# Substitutions in an antibody Fv against a ribbon-helix-helix protein

The surface this Fv covers combines helical faces, a short strand and neighboring loops of a ribbon-helix-helix domain-containing protein from Pseudomonadota. All structures and binding effects described here are computed, and none has been checked by experiment.

Target sequence: MCELFIKADAAQWQSRTHSLRIDGVATSIRIENHFWDTLAEIGARDGMTVAQLITRLWHEAMDADHDLGNFTSFLRVCCARYHALIAAGDVSADLHMPIAGHPAQEILAREQQRRGLRVN

Starting Fv: VH: EVQLVESGGGLVQPGGSLRLSCAASGFSSGFISYNWVRQAPGKGLEWVSWIWYKGGITYYADSVKGRFTISRDNAKNSLSLQMNSLRDEDTAVYYCARYEETGPDQLTEVWGQGTTVTVSS VL: DIQMTQSPSSVSASVGDRVTITCRASQGILSDVAWYQQKPGKAPKFLIYAASTLHSGVPSRFSGSGSGTDFTLTISSLQPEDFATYYCLQDYKMPWTFGGGTKVEIK

Co-folded model of the target and the binder:
Amino acid sequence: MCELFIKADAAQWQSRTHSLRIDGVATSIRIENHFWDTLAEIGARDGMTVAQLITRLWHEAMDADHDLGNFTSFLRVCCARYHALIAAGDVSADLHMPIAGHPAQEILAREQQRRGLRVN
Amino acid sequence: EVQLVESGGGLVQPGGSLRLSCAASGFSSGFISYNWVRQAPGKGLEWVSWIWYKGGITYYADSVKGRFTISRDNAKNSLSLQMNSLRDEDTAVYYCARYEETGPDQLTEVWGQGTTVTVSS
Amino acid sequence: DIQMTQSPSSVSASVGDRVTITCRASQGILSDVAWYQQKPGKAPKFLIYAASTLHSGVPSRFSGSGSGTDFTLTISSLQPEDFATYYCLQDYKMPWTFGGGTKVEIK
């Protein structure tokens, strides 16, 4: 049994619900504290609250015609991709660097290339 | 109930430095961020700076970038604004404002009563 | 930077009047607008966030509306304690910017 995973702070995987209004509709989102902390970090890098970040992600996903039937799953994936992109060196690990300043098209292309290699 | 008390204002000559403090008291359980906001005599409100609840992310108005530094000490529930290279146009009442997000419909914002900075020869 | 153009700059009104104050953003800012009340010699008081959500303890005669670029603060029936200066703030994008203020005065 690996202590690295088992002895982590249990509060990280406790779920917490936040209520938001998106276009006047009340929406509740329940995800684990680890992901709330990740969303808070992502938001703060571009000067946003968690509520503001989620609202913008919702609108951007709708504008791109994504299926939002499981928006909570979309948010968890965004958090996982955030960490993976930092580990790949595509997104700066320096928290003073806004996410919006990164070359999104080049990063998406590199990410897609990595995913294509795994398909081989 | 959270109360904020600013201190450290005063009279300073142009080019001088001053350090403002903001002490928070009361219960705290959410994501807490702070702003400094200033108001010149007879003028409107101007946002100055913001700091993230962990303290590692900051933003500044263009008019103060490179001269002012916001910082916080979470162990002491305190906020600071180091002001260097002060100019006549920095004369204002400086407010600290504290935002706390604790859950659904539990966003609160509290302001201190302000501390006055006068930059004059 | 996003400019917030607030109008009118002042309003003369009587107790019981309906008062409407507007802010226009220089670009789309979704609903990321807050409203503040300030009386002379006092700190600003937080009234509304996210364009339309009342802060705890704010009387229901205050309401906010709008999205995109055009936002309004409405006081449905003006009370003696409502004579003050009102500010909008965009918190959509740093640097955050206030409107120029609207002074509500007794007629």
């Amino acid at each position: 049994m690996c202590e690295l995973f088992i002895k982590a702070d249990a509060a990280q995987w406790q779920s917490r619900t936040h209520s938001l209004r998106i276009d006047g509709v009340a929406t509740s989102i329940r995800i684990e504290n680890h992901f709330w902390d990740t969303l808070a970090e992502i938001g703060a890098r571009d000067g946003m609250t968690v509520a503001q970040l989620i609202t913008r992600l919702w609108h951007e996903a709708m504008d791109a015609d994504h299926d939002l039937g499981n928006f909570t799953s979309f948010l968890r994936v965004c958090c996982a991709r955030y960490h993976a992109l930092i580990a790949a060196g595509d997104v700066s690990a320096d928290l003073h660097m806004p996410i919006a300043g990164h070359p999104a098209q080049e990063i998406l292309a590199r990410e897609q290339q990595r995913r294509g290699l795994r398909v081989n | 109930e959270v109360q904020l008390v600013e201190s450290g204002g005063g009279l300073v000559q142009p080019g001088g430095s001053l350090r403002l403090s903001c002490a928070a008291s009361g219960f705290s359980s959410g994501f807490i961020s702070y702003n400094w906001v200033r108001q010149a005599p007879g003028k409107g409100l101007e946002w100055v700076s913001w700091i993230w609840y962990k303290g590692g992310i900051t933003y500044y108005a263009d008019s103060v970038k490179g001269r002012f530094t916001i910082s916080r000490d979470n162990a002491k529930n305190s906020l600071s604004l180091q002001m260097n290279s002060l100019r006549d146009e920095d004369t204002a009442v400086y407010y600290c404002a504290r935002y706390e997000e604790t859950g659904p419909d539990q966003l609160t914002e509290v302001w201190g009563q302000g501390t006055t900075v006068t930059v004059s020869s | 930077d996003i400019q917030m153009t607030q109008s009118p700059s002042s309003v003369s009104a009587s107790v019981g009047d309906r008062v409407t104050i507007t802010c226009r953003a220089s670009q789309g800012i979704l609903s990321d607008v807050a409203w503040y009340q300030q009386k002379p010699g006092k700190a600003p008081k937080f009234l509304i966030y996210a364009a339309s959500t009342l802060h705890s303890g704010v009387p229901s005669r205050f309401s906010g509306s709008g999205s995109g670029t055009d936002f309004t603060l409405t006081i449905s029936s003006l009370q003696p304690e409502d004579f003050a200066t009102y500010y909008c703030l965009q918190d959509y994008k740093m640097p955050w910017t206030f409107g120029g203020g609207t002074k509500v005065e007794i007629k």

Numbering is sequential along each chain rather than by an antibody scheme. Binder residues are labeled VH or VL, and each round starts from the working design, the best variant so far.

## Round 1: VH Gly56Gln/VL Leu30Thr

VH Gly56 hydrogen-bonds through its backbone to target His96, while VL Leu30 rests against target Arg56. The pair scores level with the working design and is not kept. The glutamine preserves the bond and reaches target Leu95, but the threonine makes no lasting contact, so a gain and a loss may cancel.

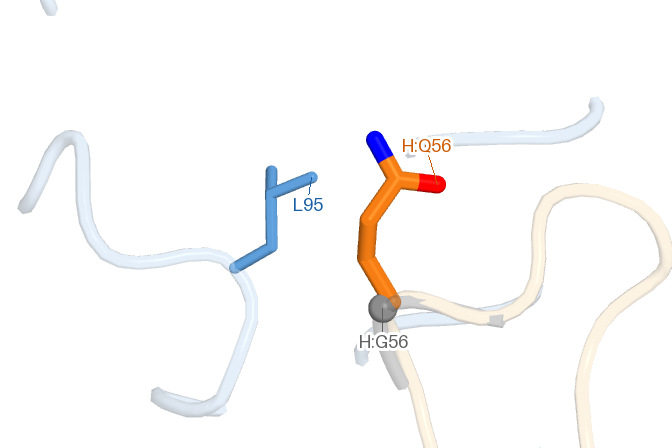
VH Gly56Gln near target Leu95, with the old residue gray, the new one orange and the target blue. The close-ups each come from a single predicted structure, whose polar contacts are dashed; the text counts only contacts that most of the models share.

## Round 2: VH Ile57Met

VH Ile57, in CDR-H2, nestles against target Ala44, Arg45 and Leu95. Methionine underperforms badly in silico and is dropped. The complex cannot be modeled reliably, but since both residues are hydrophobic, isoleucine's compact, branched shape probably matters.

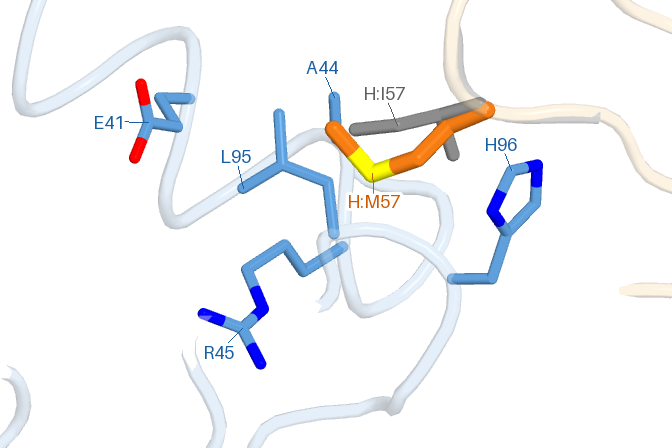
VH Ile57Met with target Glu41, Ala44, Arg45, Leu95 and His96.

## Round 3: VH Ile57Trp/Tyr59Leu

The same isoleucine changes alongside VH Tyr59, which lies on target Gly47 and hydrogen-bonds to the backbone of target Arg45 and Gly47. This variant is a much poorer predicted binder and is set aside. Its placement is uncertain, and this round cannot divide the blame between the substitutions.

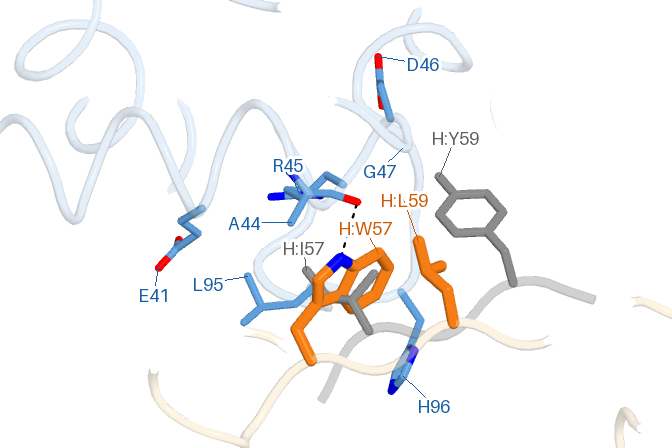
VH Ile57Trp/Tyr59Leu around target Ala44, Arg45, Gly47 and Leu95.

## Round 4: VH Ile57Trp

Tryptophan alone now replaces the isoleucine facing target Ala44, Arg45 and Leu95. It scores far below the working design, so isoleucine stays. Again no dependable binding geometry emerges. The indole may be too bulky here, and this substitution could be enough to account for round 3.

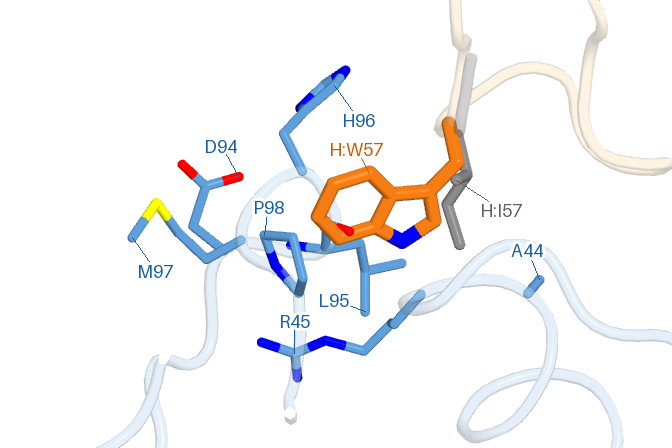
VH Ile57Trp laid onto the earlier design's pose, near target Ala44, Arg45, Leu95 and His96.

## Round 5: VL Met94Thr

VL Met94, in CDR-L3, touches target Gly47. Threonine is predicted to be tolerated, without a gain, and is not adopted. The contact disappears, and VH Glu101 replaces VH Pro104 against target His18. The methionine's packing seems dispensable.

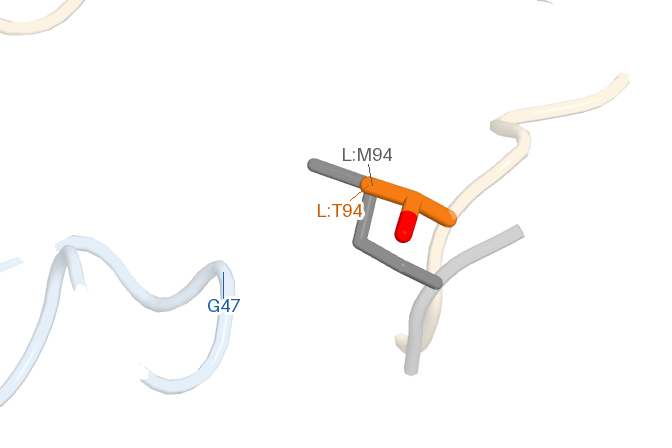
VL Met94Thr beside target Gly47.

## Round 6: VH Tyr59His/VL Asp32Trp

VH Tyr59 bonds to the target backbone, while VL Asp32 contacts target Gln52 and forms a salt bridge with target Arg56. The combination is predicted to be severely damaging and is discarded. No trustworthy pose results. Histidine's shorter reach, the lost negative charge or tryptophan's bulk could each contribute.

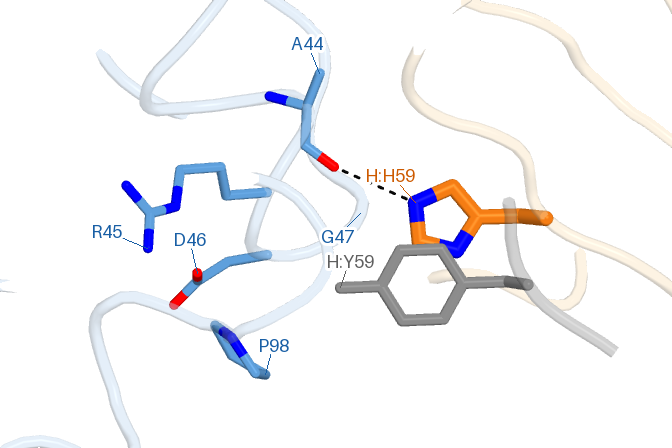
VH Tyr59His with target Ala44, Arg45, Asp46, Gly47 and Pro98.

## Round 7: VH Tyr53Phe

VH Tyr53, in CDR-H2, only grazes target Asp37 and Ala40. Phenylalanine outperforms it in silico and enters the working design. The new ring has no persistent target contact, so the contacts do not explain why removing the hydroxyl helps.

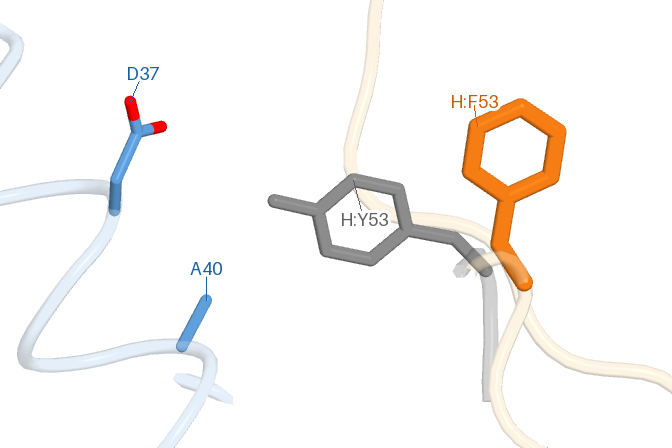
VH Tyr53Phe near target Asp37 and Ala40.

## Round 8: VH Phe31Asn

VH Phe31, in CDR-H1, covers a hydrophobic patch of target Trp36, Ala40 and Val50. Asparagine scores about the same, and phenylalanine is retained. The small polar side chain loses hold of the patch, which suggests that this design depends little on that packing.

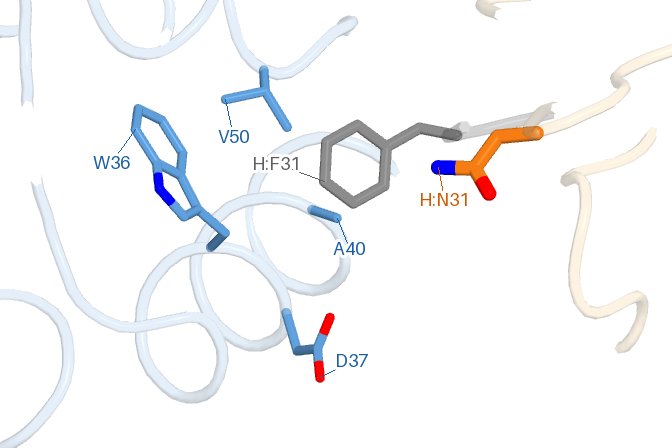
VH Phe31Asn with target Trp36, Asp37, Ala40 and Val50.

## Round 9: VH Gly56Asp

Aspartate replaces the glycine whose backbone bonds to target His96. The variant is a poorer predicted binder and is not kept. The bond survives, so lost contact is no explanation. Because glutamine is tolerated in the round 1 pair, charge or aspartate's backbone preferences seem likelier causes than size.

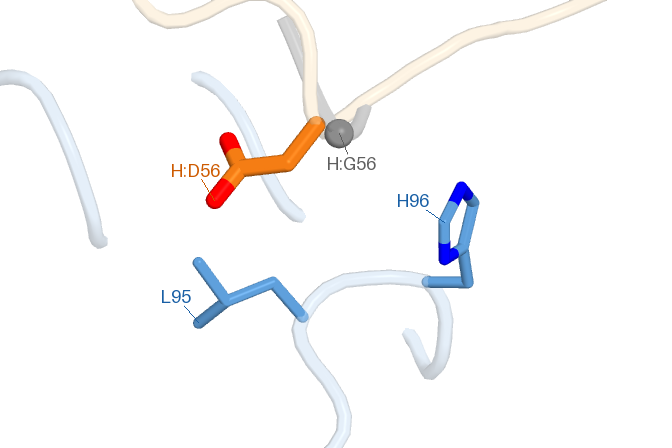
VH Gly56Asp beside target Leu95 and His96.

## Round 10: VH Trp52Ile/Tyr59Leu

VH Trp52 lies across target Ala40, Glu41 and Ala44. VH Tyr59 now covers target Arg45 through Gly47, bonding to the arginine's backbone. Replacing both scores far below the working design, which stands. The model gives no reliable arrangement, perhaps because smaller aliphatic groups cannot replace two broad aromatic faces. Their separate costs are unresolved here.

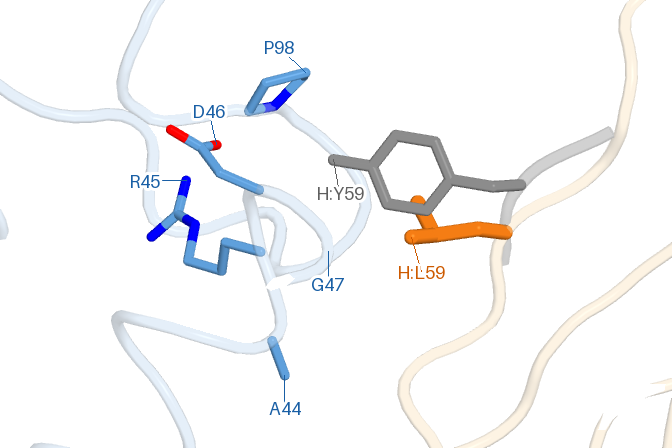
VH Tyr59Leu near target Ala44, Arg45, Asp46 and Gly47.

## Round 11: VL Tyr92Leu

VL Tyr92, in CDR-L3, leans on target Arg56 and also bonds to it through its own backbone. Leucine is predicted to be highly damaging and is rejected. Only a glancing contact with the arginine remains. An aromatic face plausibly supports this long, cationic side chain in a way leucine cannot.

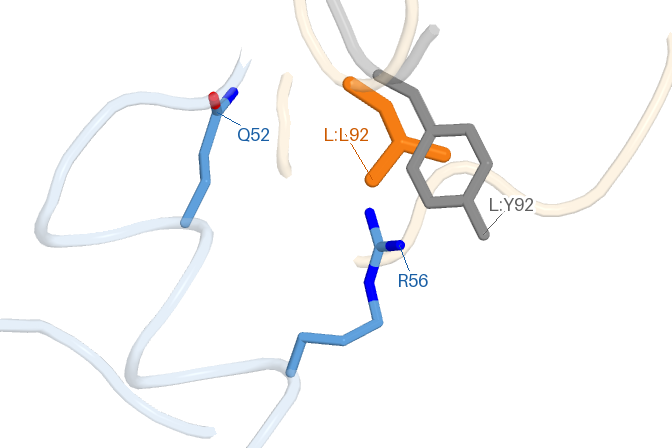
VL Tyr92Leu with target Gln52 and Arg56.

## Round 12: VH Ser33Tyr

VH Ser33, in CDR-H1, has no regular contact with the target. Tyrosine is predicted to be advantageous and is carried forward. It packs against target Thr49 and hydrogen-bonds to the backbone of target Val50, probably spanning a gap that serine leaves open. Meanwhile, VH Trp50 meets target Met48 and VH Glu101 bonds to target Thr49, although VL Asp32 loses its packing with target Gln52.

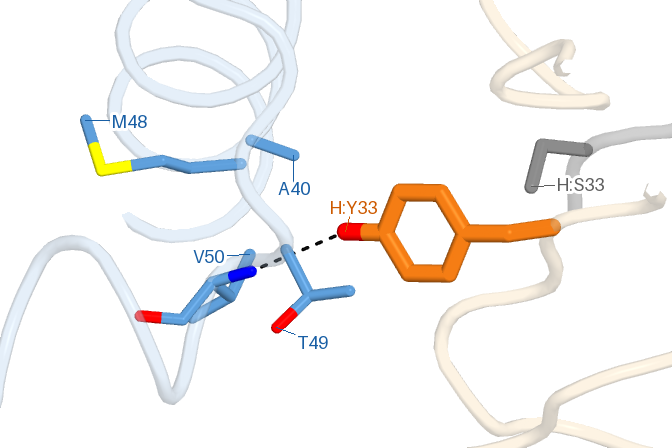
VH Ser33Tyr with target Ala40, Met48, Thr49 and Val50.

## Round 13: VH Phe31Asn

With VH Tyr33 present, VH Phe31 touches target His18 as well as Trp36, Ala40 and Val50. This time asparagine underperforms by a wide margin in silico, so phenylalanine stays.

Asparagine again leaves the patch. Also lost are the bond from VH Tyr33 to target Val50, the VH Trp50 contact with target Met48, and a salt bridge between VH Lys54 and target Asp37. Contacts gained by VH Phe53 and Gly56 do not compensate. The phenylalanine at VH 31 may now brace its neighbors, which would explain how a substitution tolerated in one background becomes costly in another.

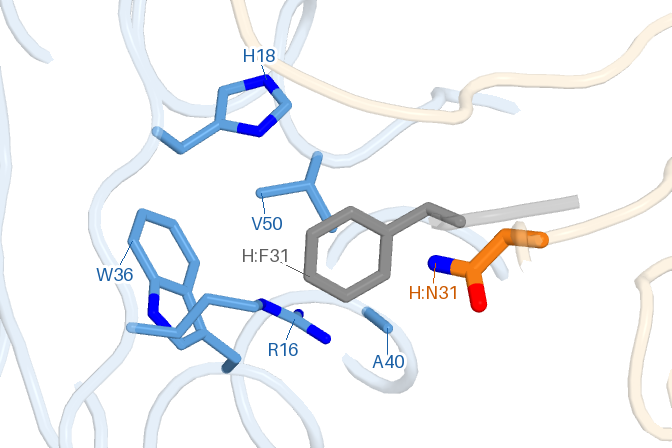
VH Phe31Asn with target Arg16, His18, Trp36, Ala40 and Val50.

## Round 14: VH Thr102Pro/Gly103Glu

In CDR-H3, VH Thr102 brushes target His18 and VH Gly103 brushes target Ser19. The pair scores on a par with the working design and is not adopted. Both new residues still only skim the target strand, probably too lightly for their chemistry to matter much.

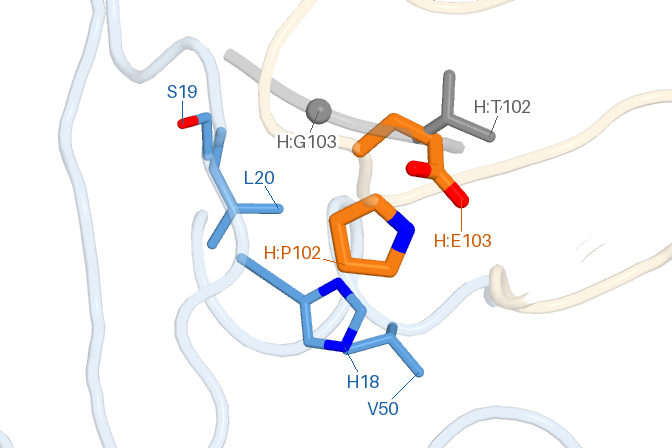
VH Thr102Pro/Gly103Glu near target His18, Ser19, Leu20 and Val50, with the old binder laid onto the new pose.

## Round 15: VL Asp91Ser

VL Asp91 hydrogen-bonds through its backbone to target Gln52. Serine is predicted to be tolerated but no better, so aspartate remains. The same bond forms, suggesting that the carboxylate is not essential.

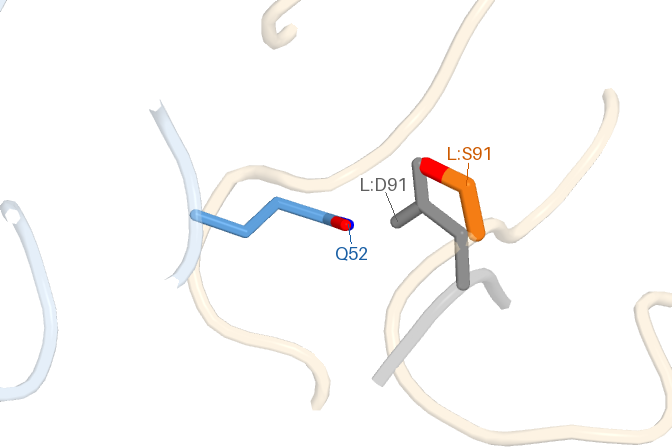
VL Asp91Ser beside target Gln52.

## Round 16: VH Phe31Tyr/Tyr99Gln

VH Phe31 sits against target His18, Trp36, Ala40 and Val50, while VH Tyr99, in CDR-H3, rests on target Thr49. The double variant is a better predicted binder and becomes the working design.

VH Tyr31 packs against target Asp37, Ala40 and Val50, and hydrogen-bonds to the backbone of target Trp36 and Asp37 and to that aspartate's side chain. VH Gln99 hardly reaches target Thr49. Elsewhere, VH Gly56 regains its bond to target His96, VH Glu101 meets target Val50 and VL Leu30 meets target His59. The VH Tyr33, Trp50 and Lys54 interactions lost in round 13 disappear here too, so they are not indispensable. A ring that keeps hydrophobic coverage while adding a polar anchor is a plausible source of the gain, but neither substitution is tested alone.

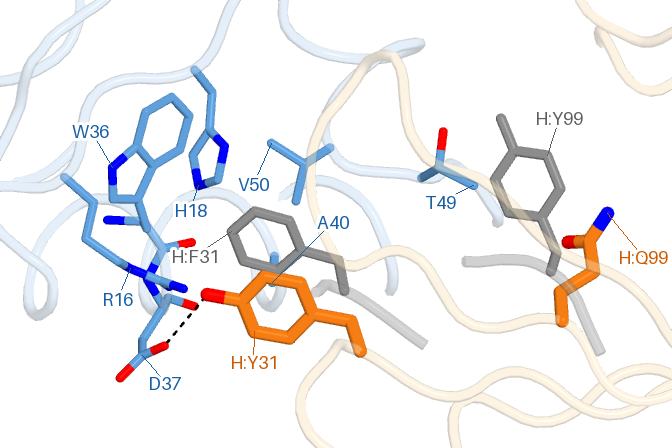
VH Phe31Tyr/Tyr99Gln with target Trp36, Asp37, Ala40, Thr49 and Val50.

## Round 17: VH Tyr59Leu

VH Tyr59, covering target Arg45 through Gly47 and bonding to the arginine's backbone, now changes by itself. Leucine scores below the working design and is not kept. It only grazes target Gly47, which also loses contact with VL Met94. New bonds from VH Thr58 to target His96 and from VH Asp105 to target Ser19 apparently cannot replace the tyrosine's ring and hydroxyl. The steeper drop in round 10 hints that VH Trp52 matters too, although the backgrounds differ.

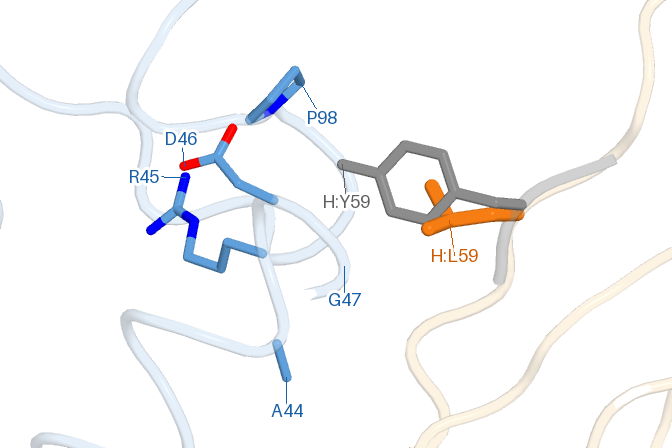
VH Tyr59Leu with target Ala44, Arg45, Asp46, Gly47 and Pro98.

## The resulting design: VH Phe31Tyr/Ser33Tyr/Tyr53Phe/Tyr99Gln

The round 16 variant is the best overall. It is a far better predicted binder than the start, with a confidently modeled interface and an unchanged VL.

Final Fv: VH: EVQLVESGGGLVQPGGSLRLSCAASGFSSGYIYYNWVRQAPGKGLEWVSWIWFKGGITYYADSVKGRFTISRDNAKNSLSLQMNSLRDEDTAVYYCARQEETGPDQLTEVWGQGTTVTVSS VL: DIQMTQSPSSVSASVGDRVTITCRASQGILSDVAWYQQKPGKAPKFLIYAASTLHSGVPSRFSGSGSGTDFTLTISSLQPEDFATYYCLQDYKMPWTFGGGTKVEIK

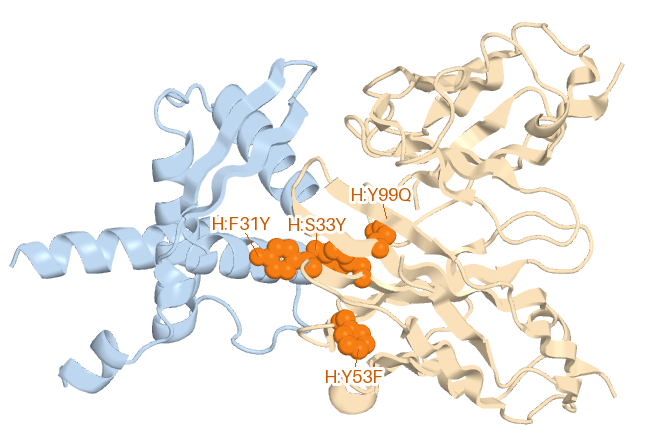
The whole final complex, with the target pale blue, the binder pale orange and side chains that differ from the start as orange spheres.

## What this target wants from a binder

The predictions favor aromatic residues in CDR-H1: tyrosine at VH 33 to reach target Thr49, together with a ring at VH 31 over target Ala40 and Val50. The best combination has VH Tyr31, which also bonds to target Asp37, paired with VH Gln99.

In CDR-H2, they favor compact VH Ile57 against target Ala44, Arg45 and Leu95, VH Tyr59 on the exposed target backbone, phenylalanine over tyrosine at VH 53, and probably VH Trp52 across the helix. Target Arg56 is best matched by aromatic VL Tyr92. Its salt bridge with VL Asp32 also looks worth keeping, though that residue is never changed alone. VH Trp50, Glu101 and Pro104 add modeled contacts but are untested.

The predictions argue against methionine or tryptophan at VH 57, aspartate at VH 56, leucine at VH 59 or VL 92, and asparagine at VH 31 once VH Tyr33 is present. VH 102 and 103 and VL 30, 91 and 94 appear more forgiving, but that tolerance needs rechecking whenever a neighbor changes.